Engineer: The target is an imelysin-like domain-containing protein from Actinomycetes: MSIELVANVGKLKDVVAGLQYKPEDLANGASDLIEEVQNTKITGEEEAFSHIDLVDFSGNVEGAQQAYASLRPGLEKIDANLVNQIDQQFRAVLTVLDGYRDPSALGGYRTYTPALQASDAPKLTAVIQPLHQSLSTVAQKVVSPN

The starting design is a 64-residue minibinder: MDELLEEFLEAFLEFIETGSEEAKKKFDKLFRKLKRKYRNNPEESKLLSFINAVGYGFARKKRR

Predicted complex (target, then binder):
């Protein structure tokens, strides 16, 4: 790891810290990253994921996971049942994504071909939609804990 | 600072300020390049992912 890489990340951390983001910003960010994955059906087709890259899909899930991890200790004190539900939903999504890993592929995931989309979009929708719904409720809970 | 990281920071700030679809596309494109570059640096990769979520959270308020 280069010293330059570490110093550059430190500068980004300082900029982000200066923004003084609130817990609801993280919660909305997590929800929106998952929603972004679902919002690929602009051409009038009713299929989720019609124009996604699985590498991008995994990146959005990871971002949502990192934001949620920051909120989780506080959220667990407010609503432990929701935390258990979201934990299980993240595990389910990550398990499905693991099925698409391909170490030989650029980016580490299988290409999302039209054939794969036709066969697997319902499975991806079924696993991601509950996670999105749960994450969409978190912002209100972290803003008004009582 | 690395040129790619500086471009990403500029795109991040534009995205959170405007919430525009154009700014989002530029931000997403640079984010993907950084994730590829840092794929073997787990702590930096996690920080980038966290910043991505912050960006989306802030930008959402502008797009309402």
């Amino acid at each position: 790891m280069s010293i330059e890489l570490v110093a550059n990340v430190g500068k980004l951390k300082d900029v982000v810290a200066g923004l003084q983001y609130k817990p609801e910003d993280l919660a909305n960010g997590a929800s929106d990253l998952i929603e972004e994955v679902q919002n690929t059906k602009i051409t009038g087709e009713e299929e989720a994921f019609s124009h996604i890259d699985l590498v991008d899909f995994s990146g959005n899930v990871e971002g949502a996971q990192q934001a949620y991890a920051s909120l989780r200790p506080g959220l667990e004190k407010i609503d432990a049942n929701l935390v258990n539900q979201i934990d299980q939903q993240f595990r389910a999504v990550l398990t499905v994504l693991d099925g698409y890993r391909d170490p030989s592929a650029l980016g580490g995931y299988r290409t999302y071909t039209p054939a794969l989309q036709a066969s697997d979009a319902p499975k991806l929708t079924a696993v991601i939609q509950p996670l999105h719904q749960s994450l969409s409720t978190v912002a209100q809970k972290v803003v008004s804990p009582n | 600072m690395d040129e790619l990281l500086e471009e990403f920071l500029e795109a991040f700030l534009e995205f959170i300020e405007t919430g525009s679809e154009e700014a989002k596309k530029k931000f997403d494109k640079l984010f993907r390049k950084l994730k590829r570059k840092y794929r073997n640096n787990p702590e930096e990769s996690k920080l980038l992912s966290f910043i991505n979520a912050v960006g989306y959270g802030f930008a959402r308020k502008k797009r309402r």

How does it sit?

Analyst: Binder helix 3 lays F50, V54 and F58 around target Y21. Helix 1 meets target N8, L12 and L19, while helix 2 forms salt bridges, including K24 to target E36 and R32 to target D56. All structures and substitution effects here are computational predictions, not measurements.

Engineer: Binder Y56 touches target D32 and L33, and R60 pairs with D32. Will Y56->M/R60->H strengthen binding?

Analyst: Yes, binding is predicted to strengthen, so both enter the parent sequence, our running best. M56 adds target G29, H60 touches N28 and hydrogen-bonds to D32, and binder R63 takes over the salt bridge. Either substitution could be responsible.

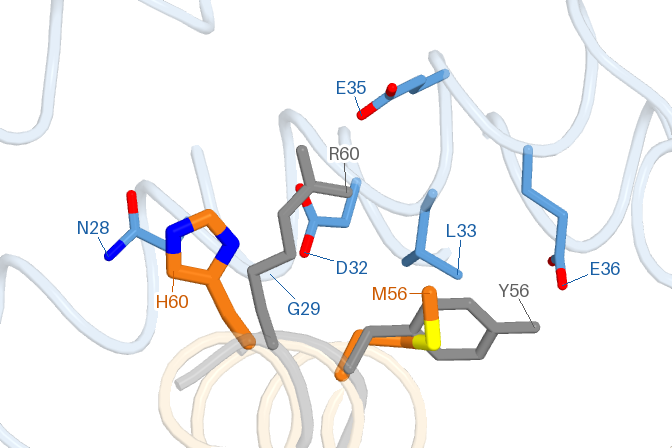
Y56->M/R60->H near target G29, D32 and L33, with old side chains gray, new ones orange and target residues blue. The close-ups each come from a single predicted structure, whose polar contacts are dashed; some don't hold up in repeat predictions, and the text doesn't count them.

Engineer: Binder G57 grazes target D25, N28 and G29. What's the effect of G57->Q?

Analyst: Strongly negative, as modelled. No reliable bound arrangement emerges, perhaps because the helices approach too closely to admit glutamine.

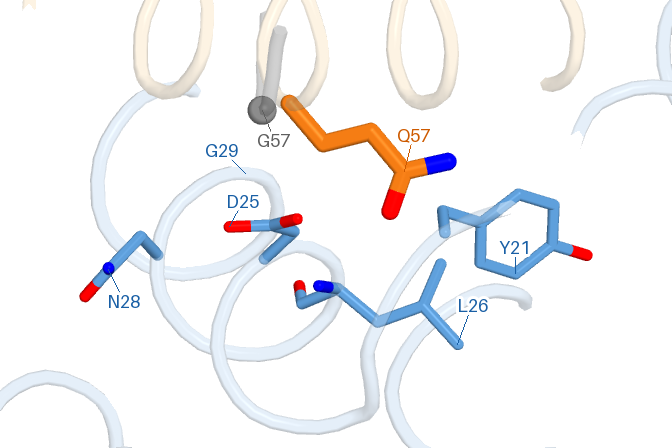
G57->Q near target D25, N28 and G29.

Engineer: Binder R32 pairs with target D56, and A53 skims G29, G63 and A67. After R32->T/A53->H, how well does it bind?

Analyst: Far less well, by prediction. Its placement becomes uncertain. Losing the charge, crowding a tight spot with histidine, or both could explain that.

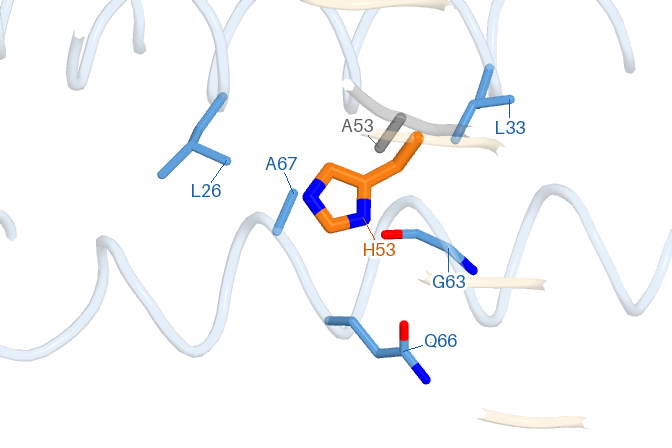
A53->H near target L33, G63 and A67.

Engineer: Binder L13 has no stable contact, while I51 rests on target L12 and V16. What's the verdict on L13->Y/I51->E?

Analyst: Unfavorable: weaker predicted binding. Y13 brushes target V15 and L19, E51 retains only V16, and salt bridges to target D25 and D32 disappear. A carboxylate in this hydrophobic patch is plausibly costly.

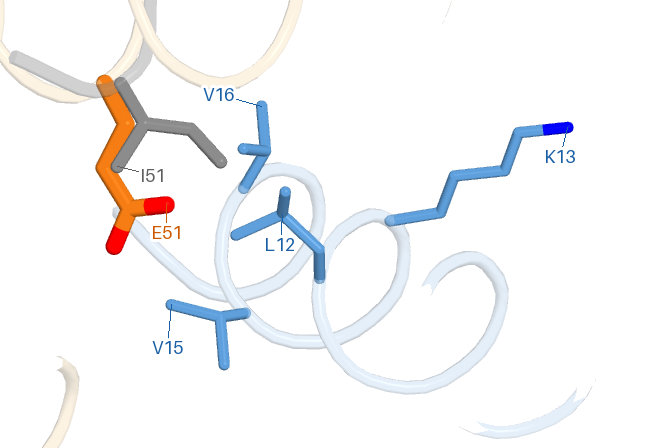
I51->E near target L12 and V16.

Engineer: Binder K24 pairs with target E36, and F50 nestles among Y21, L26, Q66 and A67. Is K24->H/F50->Y likely to be harmful?

Analyst: Yes, harm is expected. H24 hydrogen-bonds to target E36, Y50 adds a hydrogen bond to Y21, and binder K61 loses target D25. The lost salt bridges may outweigh the new bonds.

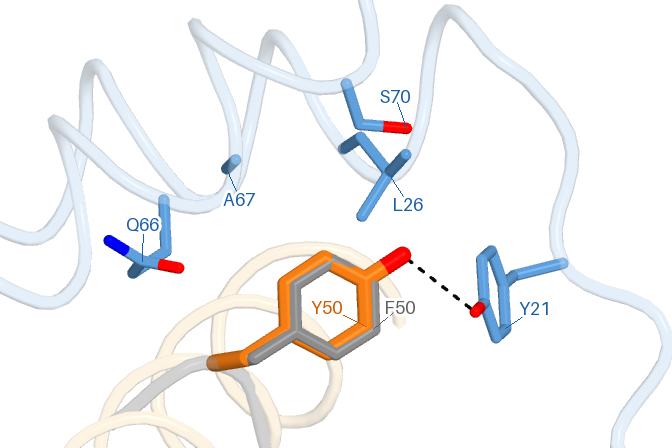
F50->Y near target Y21, L26 and Q66.

Engineer: Binder S49 hydrogen-bonds to target E62, and F58 touches L19 and Y21. Will S49->A/F58->L let it engage more strongly?

Analyst: Yes, more strongly in the prediction, and both are kept. A49 still touches target E62, L58 meets Y21 and D25, and binder R36 reaches target L106, though salt bridges to D25 and D32 go. Alanine may steady the helix, or leucine may fit better.

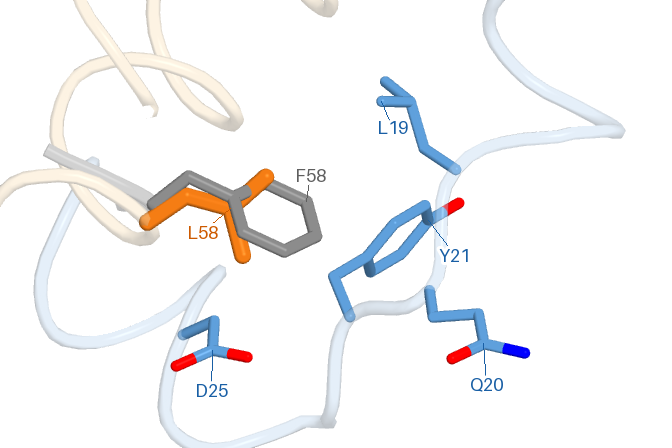
F58->L near target L19, Y21 and D25.

Engineer: Binder N41 touches target L5, while E43 touches V9 and pairs with K13. What does N41->Q/E43->H do?

Analyst: Neutral, as computed, so the parent sequence stays. Q41 retains target L5, and H43 leans on K13 without the salt bridge, suggesting that pairing is dispensable.

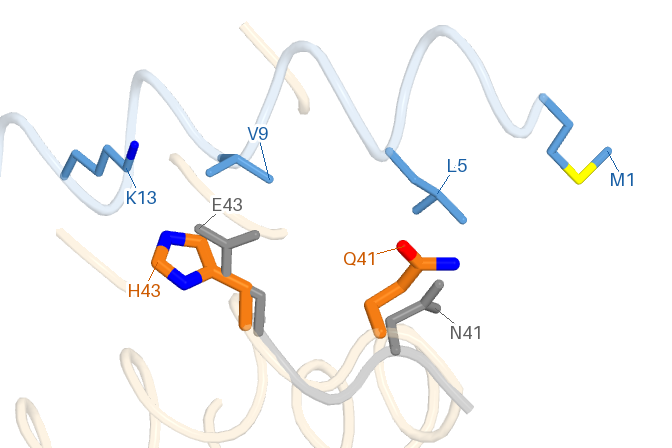
N41->Q/E43->H near target L5, V9 and K13.

Engineer: Binder R32 pairs with target D56, and N52 grazes L33 and N60. How well does the R32->Y/N52->D variant bind?

Analyst: Less well, the prediction suggests. Y32 touches target D56 without pairing charges, and D52 remains marginal. Both make the binder more negative, which probably suits this acidic surface poorly.

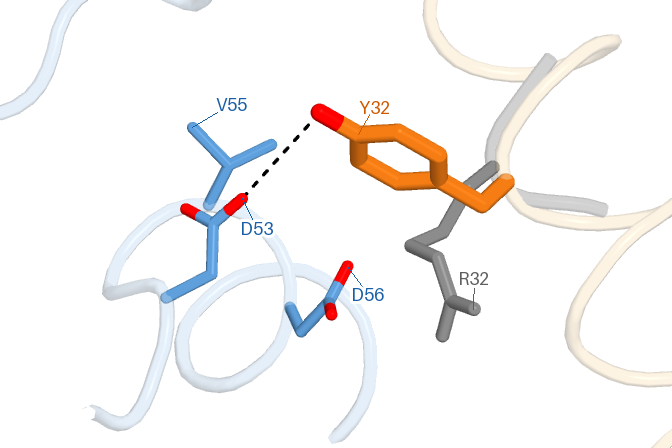
R32->Y near target D53, V55 and D56.

Engineer: Binder V54 sits against target L19 and Y21. What's the verdict on V54->L?

Analyst: Indifferent: no real predicted change, so valine stays. L54 holds target Y21 and trades L19 for L26, apparently an even hydrophobic exchange.

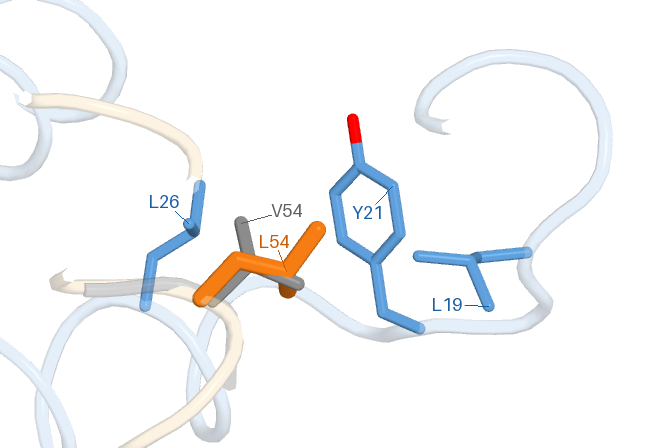
V54->L near target L19, Y21 and L26.

Engineer: Binder E6 pairs with target K11, and E44 touches V9. Is E6->L/E44->S likely to hurt?

Analyst: No, it is predicted to be neutral and isn't kept. L6 has no lasting contact, and S44 only skims target L5 and V9. Neither glutamate seems essential.

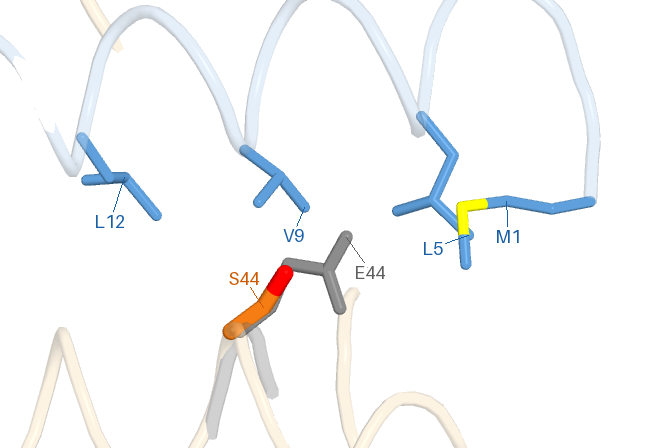
E44->S near target L5 and V9.

Engineer: Binder L5 touches target N8, K11 and L12. Will L5->H tighten binding?

Analyst: Yes, tighter binding is predicted, and it joins the parent sequence. H5 retains target N8 and L12. Binder M1 now touches N8, D2 makes a backbone hydrogen bond with it, and F8 reaches L12, while binder Y38, N41 and E43 lose contacts. Histidine may suit this partly polar patch and reseat helix 1.

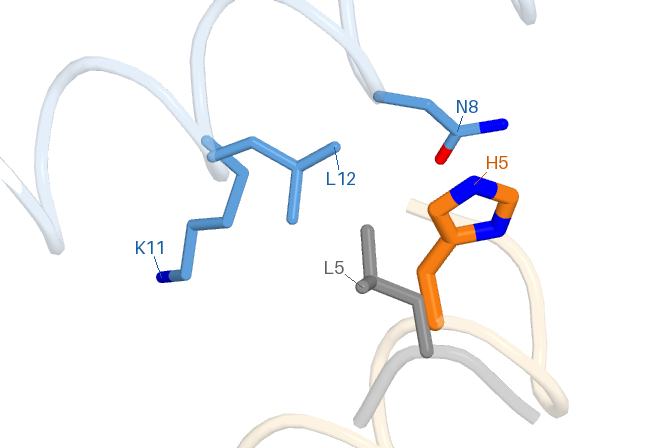
L5->H near target N8, K11 and L12.

Engineer: Binder L47 brushes target L12 and K13, and L58 meets Y21 and D25. What's the effect of L47->I/L58->Y?

Analyst: Negative, as modelled. I47 touches target V9 and K13, while Y58 trades D25 for L19. These contacts don't readily explain the decline.

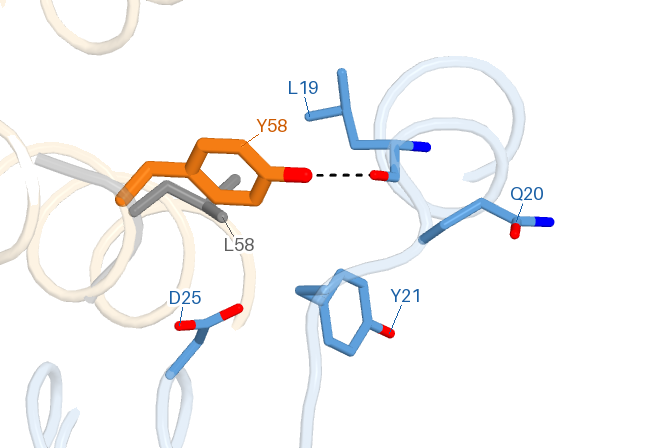
L58->Y near target L19, Y21 and D25.

Engineer: Binder L58 lies against target Y21 and D25, while R64 has no regular partner. How is binding after L58->R/R64->V?

Analyst: Expected to be weaker. R58 keeps target Y21 and hydrogen-bonds to the Q20 backbone, but leaves D25. V64 stays unengaged, so losing leucine's compact fit is the likelier cause.

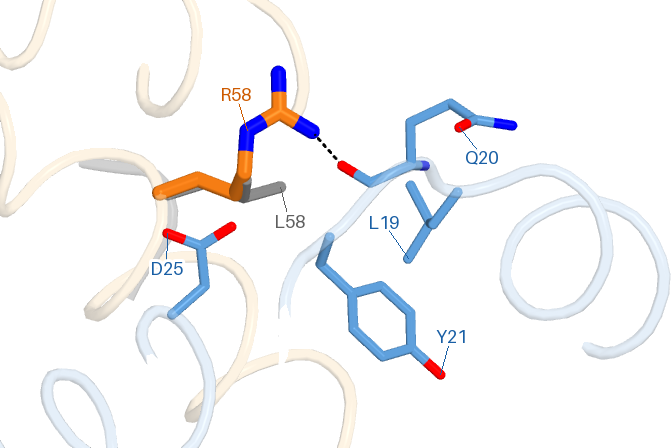
L58->R near target Q20, Y21 and D25.

Engineer: What's the verdict on F50->Y/R64->N, changing the ring among target Y21, L26, Q66 and A67 along with the binder's free end?

Analyst: Indifferent: predicted binding holds, and neither is kept. Y50 again hydrogen-bonds to target Y21, and N64 grazes D32. Tyrosine seems tolerated, which points to K24->H for the earlier loss, although the parent sequence differs.

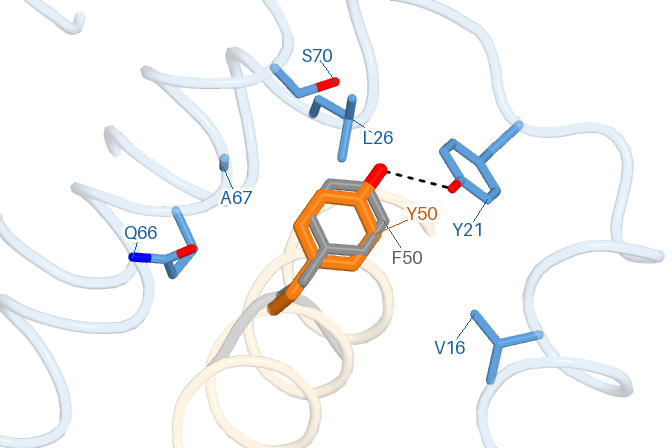
F50->Y near target Y21, Q66 and A67.

Engineer: Binder R36 skims target L106 and G107, and F50 fills that same pocket. Is R36->L/F50->M likely to be harmful?

Analyst: No, it is modelled as neutral, leaving the parent sequence unchanged. L36 brushes target G107, and M50 retains Y21, L26 and Q66. Methionine apparently supplies enough hydrophobic bulk.

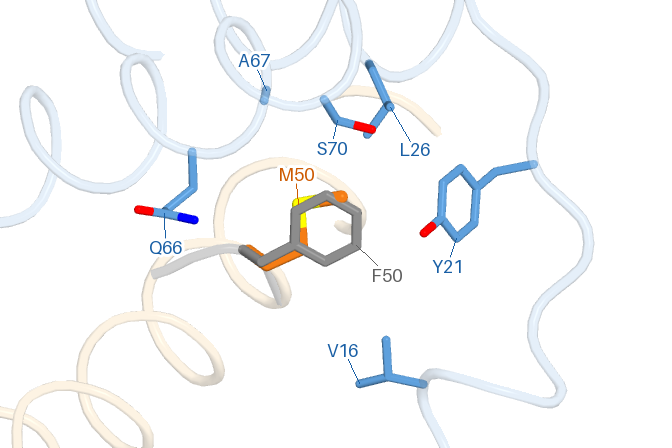
F50->M near target Y21, L26 and Q66.

Engineer: Binder K35 rests on target G59. Will K35->I make it engage more strongly?

Analyst: No, about as strongly by prediction, so lysine stays. I35 makes no consistent contact, but binder L47 and L48 reach target V9, possibly compensating.

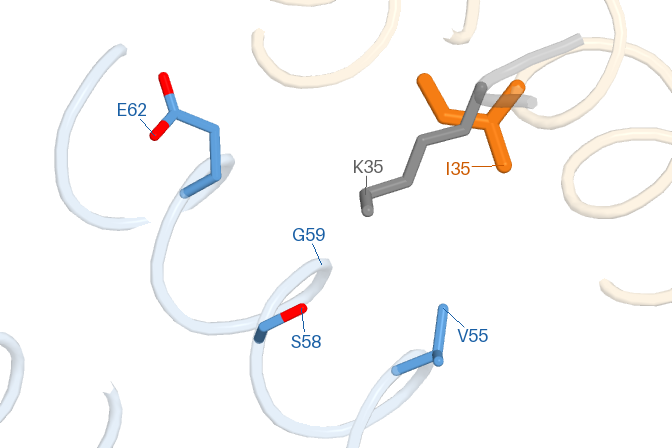
K35->I near target G59 and E62.

Engineer: Binder R32 touches target I52 and pairs with D56. What's the effect of R32->P?

Analyst: Negative, as computed. P32 hardly reaches target D56. The lost salt bridge fits every decline involving this position, though proline may also distort helix 2.

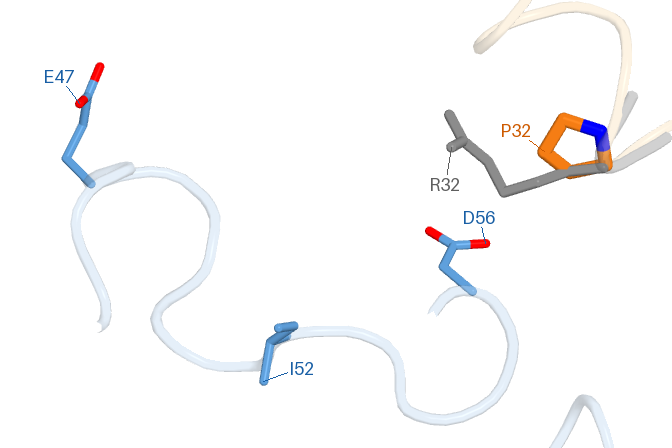
R32->P near target I52 and D56.

Engineer: Binder A49 touches target E62. After A49->I, how well does it bind?

Analyst: Less well, according to the prediction. I49 adds target G63, but binder F50 loses target A67 and K35 loses G59. The branched side chain may wedge the helices apart.

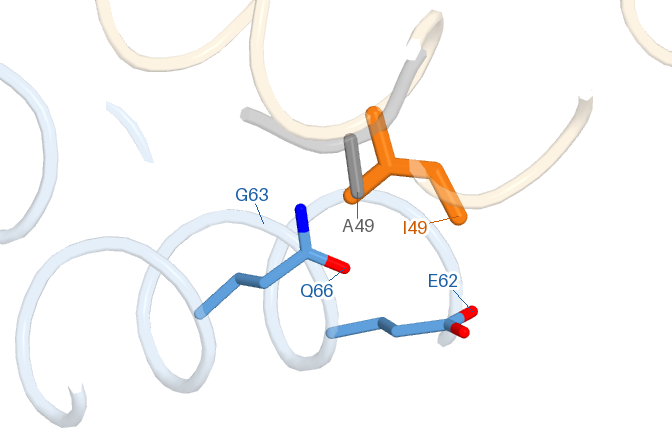
A49->I near target E62, G63 and Q66.

Engineer: Which design comes out best?

Analyst: The one carrying L5->H/S49->A/Y56->M/F58->L/R60->H, predicted to bind far better than the start: MDELHEEFLEAFLEFIETGSEEAKKKFDKLFRKLKRKYRNNPEESKLLAFINAVGMGLAHKKRR

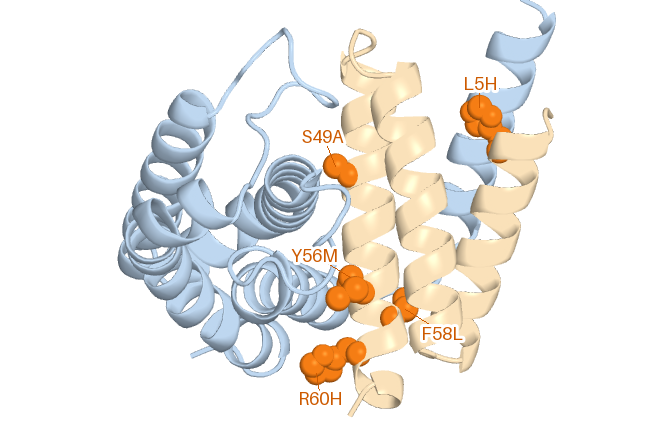
The final complex, with the target pale blue, the binder pale orange and changed side chains as orange spheres.

Engineer: What does this target want from a binder?

Analyst: The predictions favor a hydrophobic face on helix 3. Around target Y21, that means phenylalanine, tyrosine or methionine at binder position 50, valine or leucine at 54, and leucine at 58, with I51 against target V16. Binder positions 49 and 57, and possibly 53, do best small.

They also favor binder M56 and H60 together at target D32, H5 beside target N8, and positive R32 and probably K24 facing target D56 and E36. They discourage bulk where the helices meet closely, removing those positive charges and, judging from paired substitutions only, charge at 51 or 58 and an aromatic ring at 58.